Scientist: The target is a BppU N-terminal domain-containing protein: MDEVQLTKGDSLNFIFEIEETKQDLESCFFTCVKNKGDTNYAFIKSLNNGIKKVKTTGNSVIYSVRVAPEDTKNLDGTEYFAELKIKIDNDVFTPFQIILKFIDSIYKGVV

The starting nanobody, numbered sequentially along its chain, is: QVKLEESGGGLVQAGGSLRLSCAASGSTSGIFVMGWFRQAPGKEREFVADIQFLIDEPYYADSVKGRFTIYRDNYKNTVYLQMNSLKPEDTAVYYCNAQDSKRLLRYWGQGTQVTVSS

Predicted structure:
Amino acid sequence: MDEVQLTKGDSLNFIFEIEETKQDLESCFFTCVKNKGDTNYAFIKSLNNGIKKVKTTGNSVIYSVRVAPEDTKNLDGTEYFAELKIKIDNDVFTPFQIILKFIDSIYKGVV
Amino acid sequence: QVKLEESGGGLVQAGGSLRLSCAASGSTSGIFVMGWFRQAPGKEREFVADIQFLIDEPYYADSVKGRFTIYRDNYKNTVYLQMNSLKPEDTAVYYCNAQDSKRLLRYWGQGTQVTVSS
Repeated sequence: MDEVQLTKGDSLNFIFEIEETKQDLESCFFTCVKNKGDTNYAFIKSLNNGIKKVKTTGNSVIYSVRVAPEDTKNLDGTEYFAELKIKIDNDVFTPFQIILKFIDSIYKGVV
Repeated sequence: QVKLEESGGGLVQAGGSLRLSCAASGSTSGIFVMGWFRQAPGKEREFVADIQFLIDEPYYADSVKGRFTIYRDNYKNTVYLQMNSLKPEDTAVYYCNAQDSKRLLRYWGQGTQVTVSS
């Protein structure tokens, strides 16, 4: 499982490609939880809410995912589990899972 | 594998303007997002602006909307931040950030100082 390190309040932007299909996704969710199996999401992204179709190339479709600074700024944990779930042709897939590790900013406030 | 080189910082009077630039070099083929964060002494690093290259879509922090404009050149490896109507609270080190959206790698520049005097 891939791992990404960031500071709370960072943005995270990535793309994914659905190959060998001409169909648009029925639904798509990028979900982040503190503990595996949680239903209380730290944040959730969906089509037209942080996930956008970018382009179609041959037999593939490219989507972009944006985790905004506001999604991560107020998180209280240091390690989170995120996954992409897609629905196409009535089937549900989980093509992508990552660990988000939040590290502290080196330069903390001084009053 | 990716190096970011910032320029354009300096000292300016309140109400003035500066333009920052950031050039990416090295293995840049997966870089589809570049932008700027800033950090003042005693504060956490905060988002300023970024631009997603594939959709040509800029995003701004509320504190800079209407005053700052992010854009890229035709070569896709350089972004600019036009900062207008500068205020003393814009004083910070400005860091360029680039994101390899295929490999999930994130890169930071060394920072450039912007100082806005009243």

Colleague: Every structure and outcome here is a model's prediction, plausible but untested.

Scientist: What happens with serine in place of Asp50 and alanine in place of Leu54, both in the binder's CDR2?

Colleague: The design scores far below the start, with no reliable pose. Asp50 hydrogen-bonds to target Ser11 and forms a salt bridge with Arg66, which neutral serine cannot do. Leu54 rests against target Ile15 and Val54.

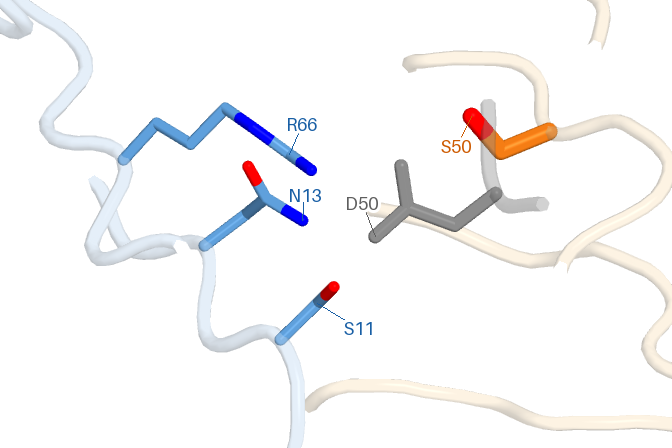
Serine in place of Asp50 near Ser11, Asn13 and Arg66, with the old side chain gray, the new orange and target residues blue. These views use one predicted model apiece and draw its polar contacts as dashes; the text follows the consensus of the predictions, so the two can differ.

Scientist: And tryptophan in place of Asp50, methionine in place of Leu54 and, in CDR3, phenylalanine in place of Leu104?

Colleague: It underperforms badly in silico, and its placement is uncertain. Leu104 touches target Val4, Phe14 and Phe96, but losing the acid at 50 may matter more.

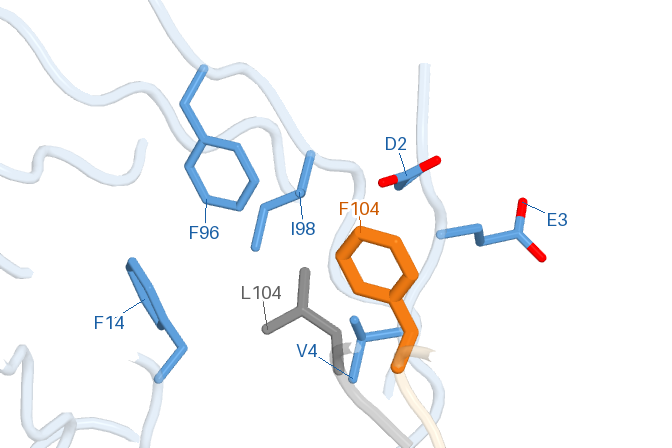
Phenylalanine in place of Leu104, overlaid on the earlier pose near Val4, Phe14 and Phe96.

Scientist: What about serine in place of Asp50 with tyrosine in place of CDR2's Glu57?

Colleague: That scores far below the start, without a dependable pose. Both acids face positive target residues, Arg66 and Lys52 respectively, and neither replacement can form a salt bridge.

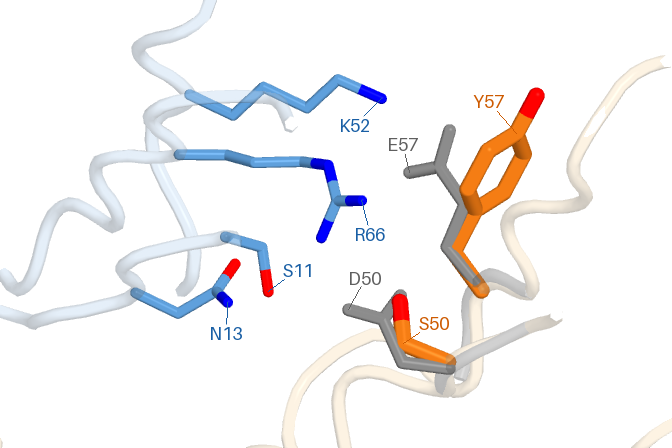
Serine 50 and tyrosine 57, overlaid on the earlier pose near Ser11, Lys52 and Arg66.

Scientist: Phenylalanine in place of Leu54, alanine in place of CDR3's Arg103 and asparagine in place of Leu104?

Colleague: This outperforms the start in silico and becomes the working design. Phe54 keeps leucine's contacts and adds target Lys55. Ala103 meets target Phe14, where arginine had no lasting partner, while Asn104 only grazes Glu3 and Val4. Leucine's hydrophobic contacts at 104 seem dispensable, though no edit earns the credit alone.

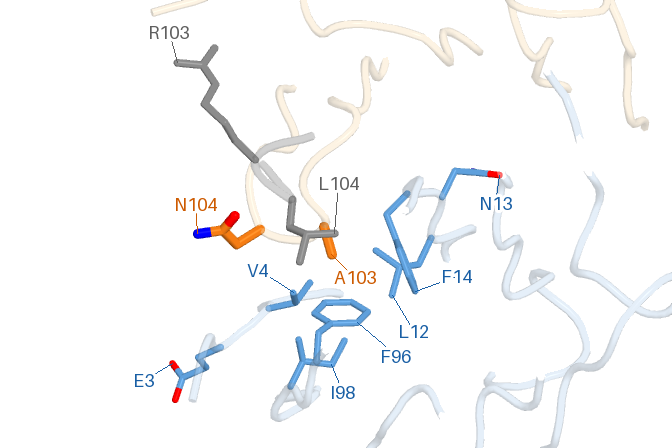
Asparagine 104 and alanine 103 near Glu3, Val4 and Phe14.

Scientist: In CDR2, asparagine in place of Gln52 and threonine in place of Pro58?

Colleague: It scores above the working design and replaces it. The shorter amide keeps glutamine's hydrogen bond to target Ser64, and neither residue at 58 makes steady contact. Binder Ile55 gains target Lys52 as Phe54 leaves Lys55. These shifts don't clearly explain the improvement.

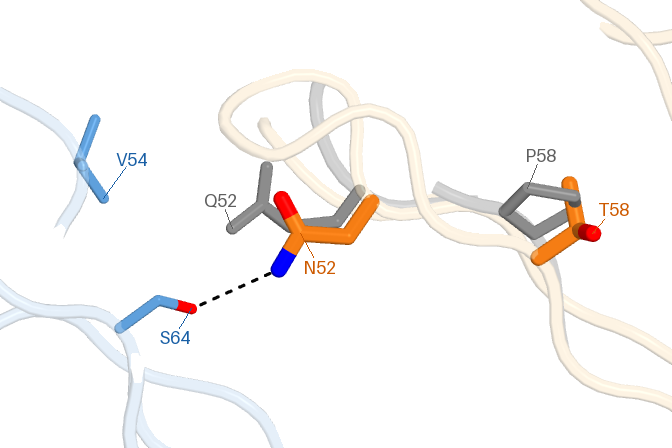
Asparagine 52 and threonine 58 with Val54 and Ser64.

Scientist: Glycine in place of CDR1's Phe32, with leucine in place of CDR2's Ile55?

Colleague: The pair scores well below the working design. Phe32 lies across target Asn13, Phe14 and Ile15; glycine loses all of that, and binder Ala103 leaves Phe14. Leu55 keeps Lys52 and Val54 and adds Ser64, so the missing ring is the likelier cause.

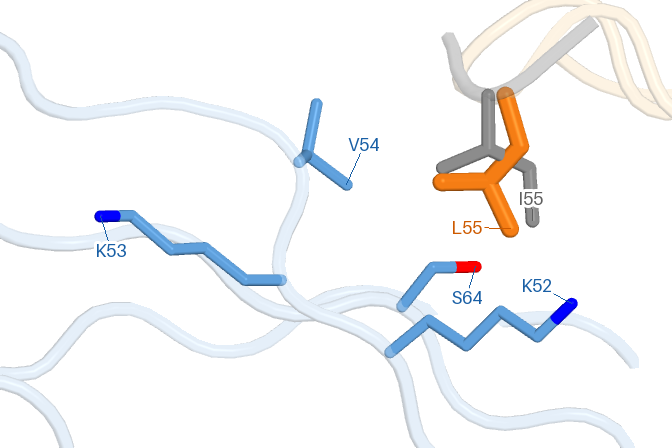
Leucine in place of Ile55 near Lys52, Val54 and Ser64.

Scientist: Methionine in place of Phe32, proline in place of Ile55 and valine in place of CDR3's Ser101?

Colleague: In silico it underperforms heavily, with no trustworthy pose. Ser101 makes a backbone-to-backbone hydrogen bond with target Ile15. Branched valine might crowd that pairing, and proline might distort CDR2.

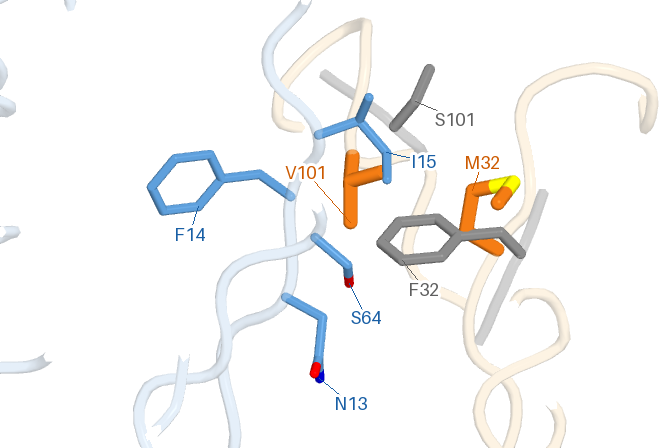
Methionine 32 and valine 101, overlaid on the earlier pose near Asn13, Phe14 and Ile15.

Scientist: Leucine in place of CDR2's Tyr59 and proline in place of CDR3's Arg106?

Colleague: They score far below the working design, and the pose is unresolved. Tyr59 leans on target Arg66. Arg106 pairs with target Asp10 and hydrogen-bonds to the backbone of Gln5 and Ser11, neither of which proline can do.

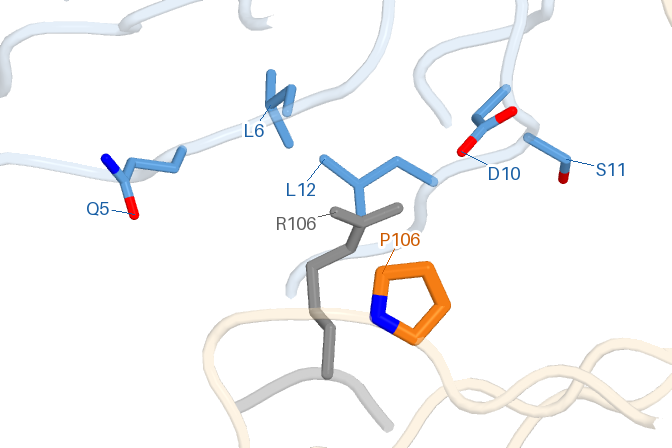
Proline in place of Arg106 near Gln5, Asp10 and Ser11.

Scientist: How about tryptophan in place of Phe32 and asparagine in place of Arg106?

Colleague: That underperforms by a wide margin in silico. Trp32 keeps phenylalanine's partners, but Asn106 holds nothing steadily. Binder Ser101 also loses Ile15, and Gln99 loses its bond to Ser11's backbone. Either the lost arginine or the larger ring could be unsettling CDR3.

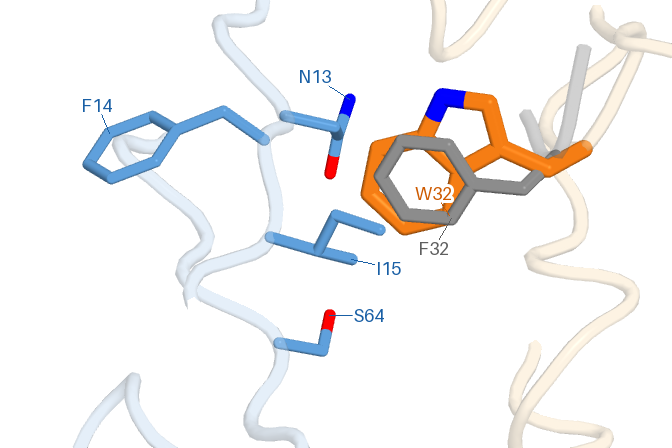
Tryptophan in place of Phe32 near Asn13, Phe14 and Ile15.

Scientist: Threonine in place of both Phe54 and Ile55?

Colleague: The result scores far below the working design, with no settled placement. Both original residues touch target Val54, with Phe54 also reaching Ile15 and Ile55 reaching Lys52. Paired hydroxyl groups may suit that largely nonpolar patch poorly.

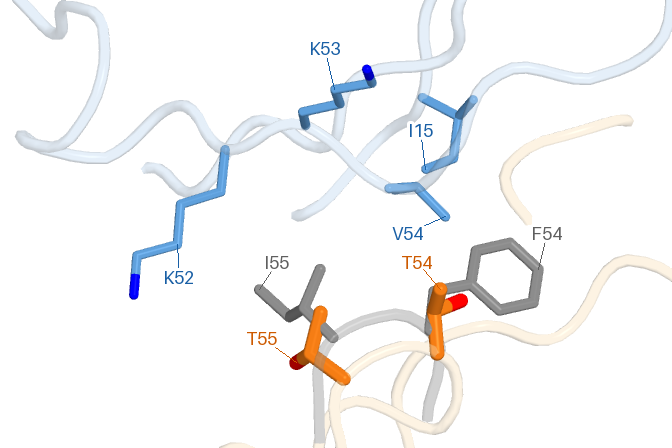
Threonines 54 and 55, overlaid on the earlier pose near Ile15, Lys52 and Val54.

Scientist: Histidine in place of Phe32, tryptophan in place of Asp50 and threonine in place of Ile55?

Colleague: It underperforms severely in silico and yields no credible pose. It removes the acid facing Arg66 and makes the residues facing Ile15 and Val54 more polar; any of these could contribute.

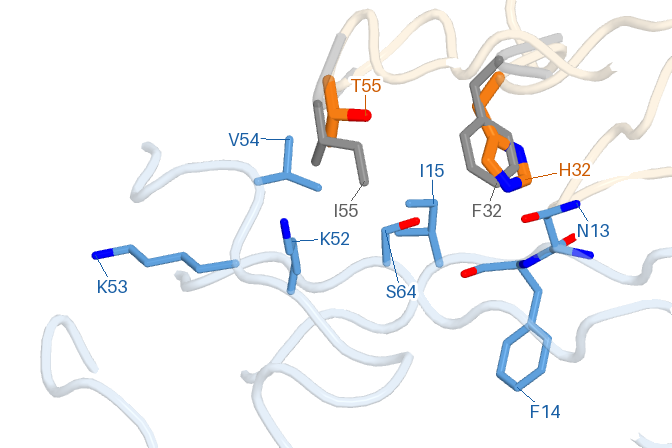
Histidine 32 and threonine 55, overlaid on the earlier pose near Phe14, Ile15 and Val54.

Scientist: Glutamine in place of Phe32 and phenylalanine in place of Ile55?

Colleague: This scores well below the working design, its placement unclear. Glutamine offers no ring to cover target Asn13 through Ile15, and phenylalanine may fit awkwardly beside Lys52 and Val54.

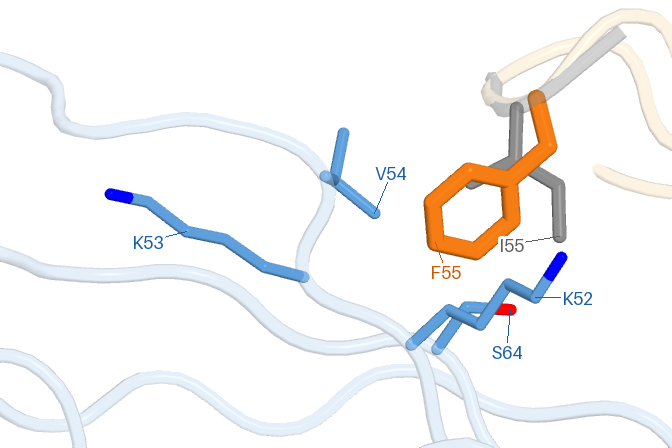
Phenylalanine in place of Ile55, overlaid on the earlier pose near Lys52 and Val54.

Scientist: Lysine in place of Asn52 and glutamine in place of Tyr59?

Colleague: In silico the pair underperforms sharply, without a reliable pose. Asn52 bonds to target Ser64, and Tyr59 covers Arg66. Lysine may bring positive charge too near that arginine just as its aromatic partner goes.

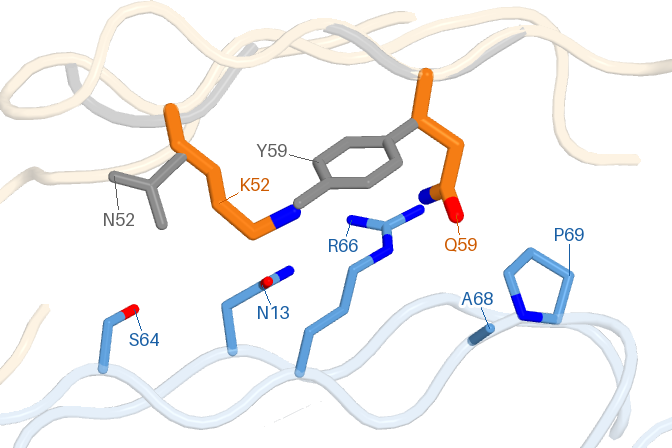
Lysine 52 and glutamine 59, overlaid on the earlier pose near Ser64 and Arg66.

Scientist: Proline in place of Phe32, asparagine in place of Asp50 and arginine in place of CDR3's Gln99?

Colleague: It scores far below the working design, and no convincing pose emerges. Gln99 hydrogen-bonds to side chains and backbone at target Ser11 and Asn13, a network arginine may be too long for. Phe32's ring and Asp50's charge disappear too.

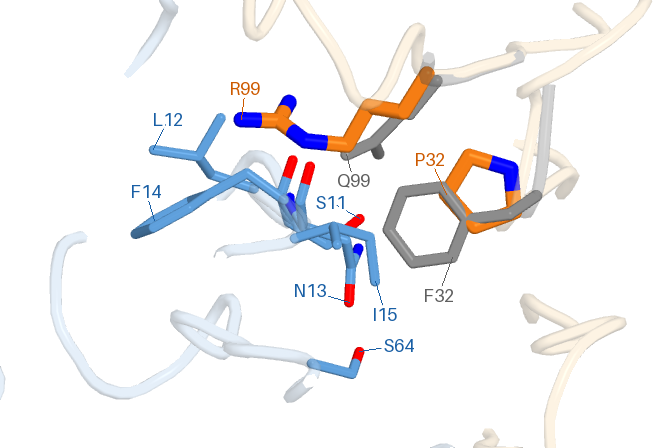
Arginine 99 and proline 32, overlaid on the earlier pose near Ser11, Asn13 and Ile15.

Scientist: Glutamate in place of Asp50 and alanine in place of Phe54?

Colleague: This outperforms the working design in silico and is carried forward. The longer acid keeps Ser11 and Arg66 and adds a hydrogen bond to target Asn13. Ala54 keeps Val54 but gives up Ile15, while binder Arg106 trades target Gln5 for Leu12. Since alanine is tolerated here, the first design's drop probably owes more to serine at 50.

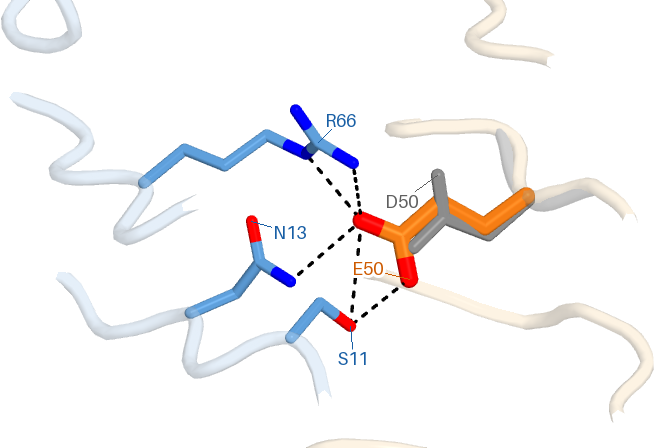
Glutamate in place of Asp50 near Ser11, Asn13 and Arg66.

Scientist: Lysine in place of Ser101 and tyrosine in place of Arg106?

Colleague: That scores far below the working design, with an uncertain pose. Tyrosine cannot replace the salt bridge to target Asp10, and lysine may crowd the backbone pairing with Ile15.

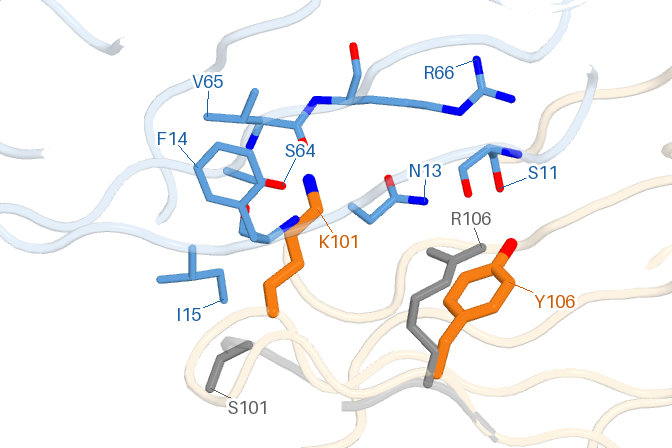
Tyrosine 106 and lysine 101, overlaid on the earlier pose near Ser11, Asn13 and Ile15.

Scientist: Which design comes out best overall?

Colleague: The one carrying Glu50, Asn52, Ala54, Thr58, Ala103 and Asn104. It scores far above the start, with a confidently predicted interface: QVKLEESGGGLVQAGGSLRLSCAASGSTSGIFVMGWFRQAPGKEREFVAEINFAIDETYYADSVKGRFTIYRDNYKNTVYLQMNSLKPEDTAVYYCNAQDSKANLRYWGQGTQVTVSS

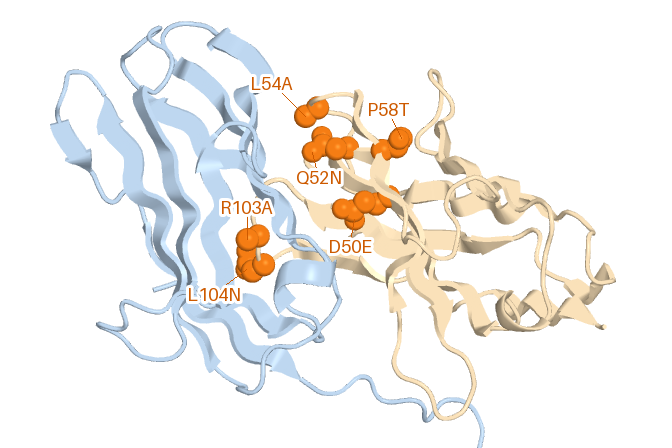
The final complex, target pale blue and binder pale orange, with side chains that differ from the start as orange spheres.

Scientist: So what does this target want from a binder?

Colleague: The predictions favor matched charges: an acid at binder position 50 for target Arg66, Glu57 for Lys52, and Arg106 with framework Arg45 for Asp10. Along the target's Ser11 to Ile15 stretch, they favor Gln99's hydrogen bonds, a small Ser101 and Phe32's ring. Ile55 against Val54, Tyr59 against Arg66 and an amide at 52 for Ser64 complete the picture, while positions 54, 103 and 104 need little bulk.

They disfavor removing the charge at 50 or 106, or replacing Phe32 or Ile55. Those edits always come with others, though, so each one's individual cost remains an inference.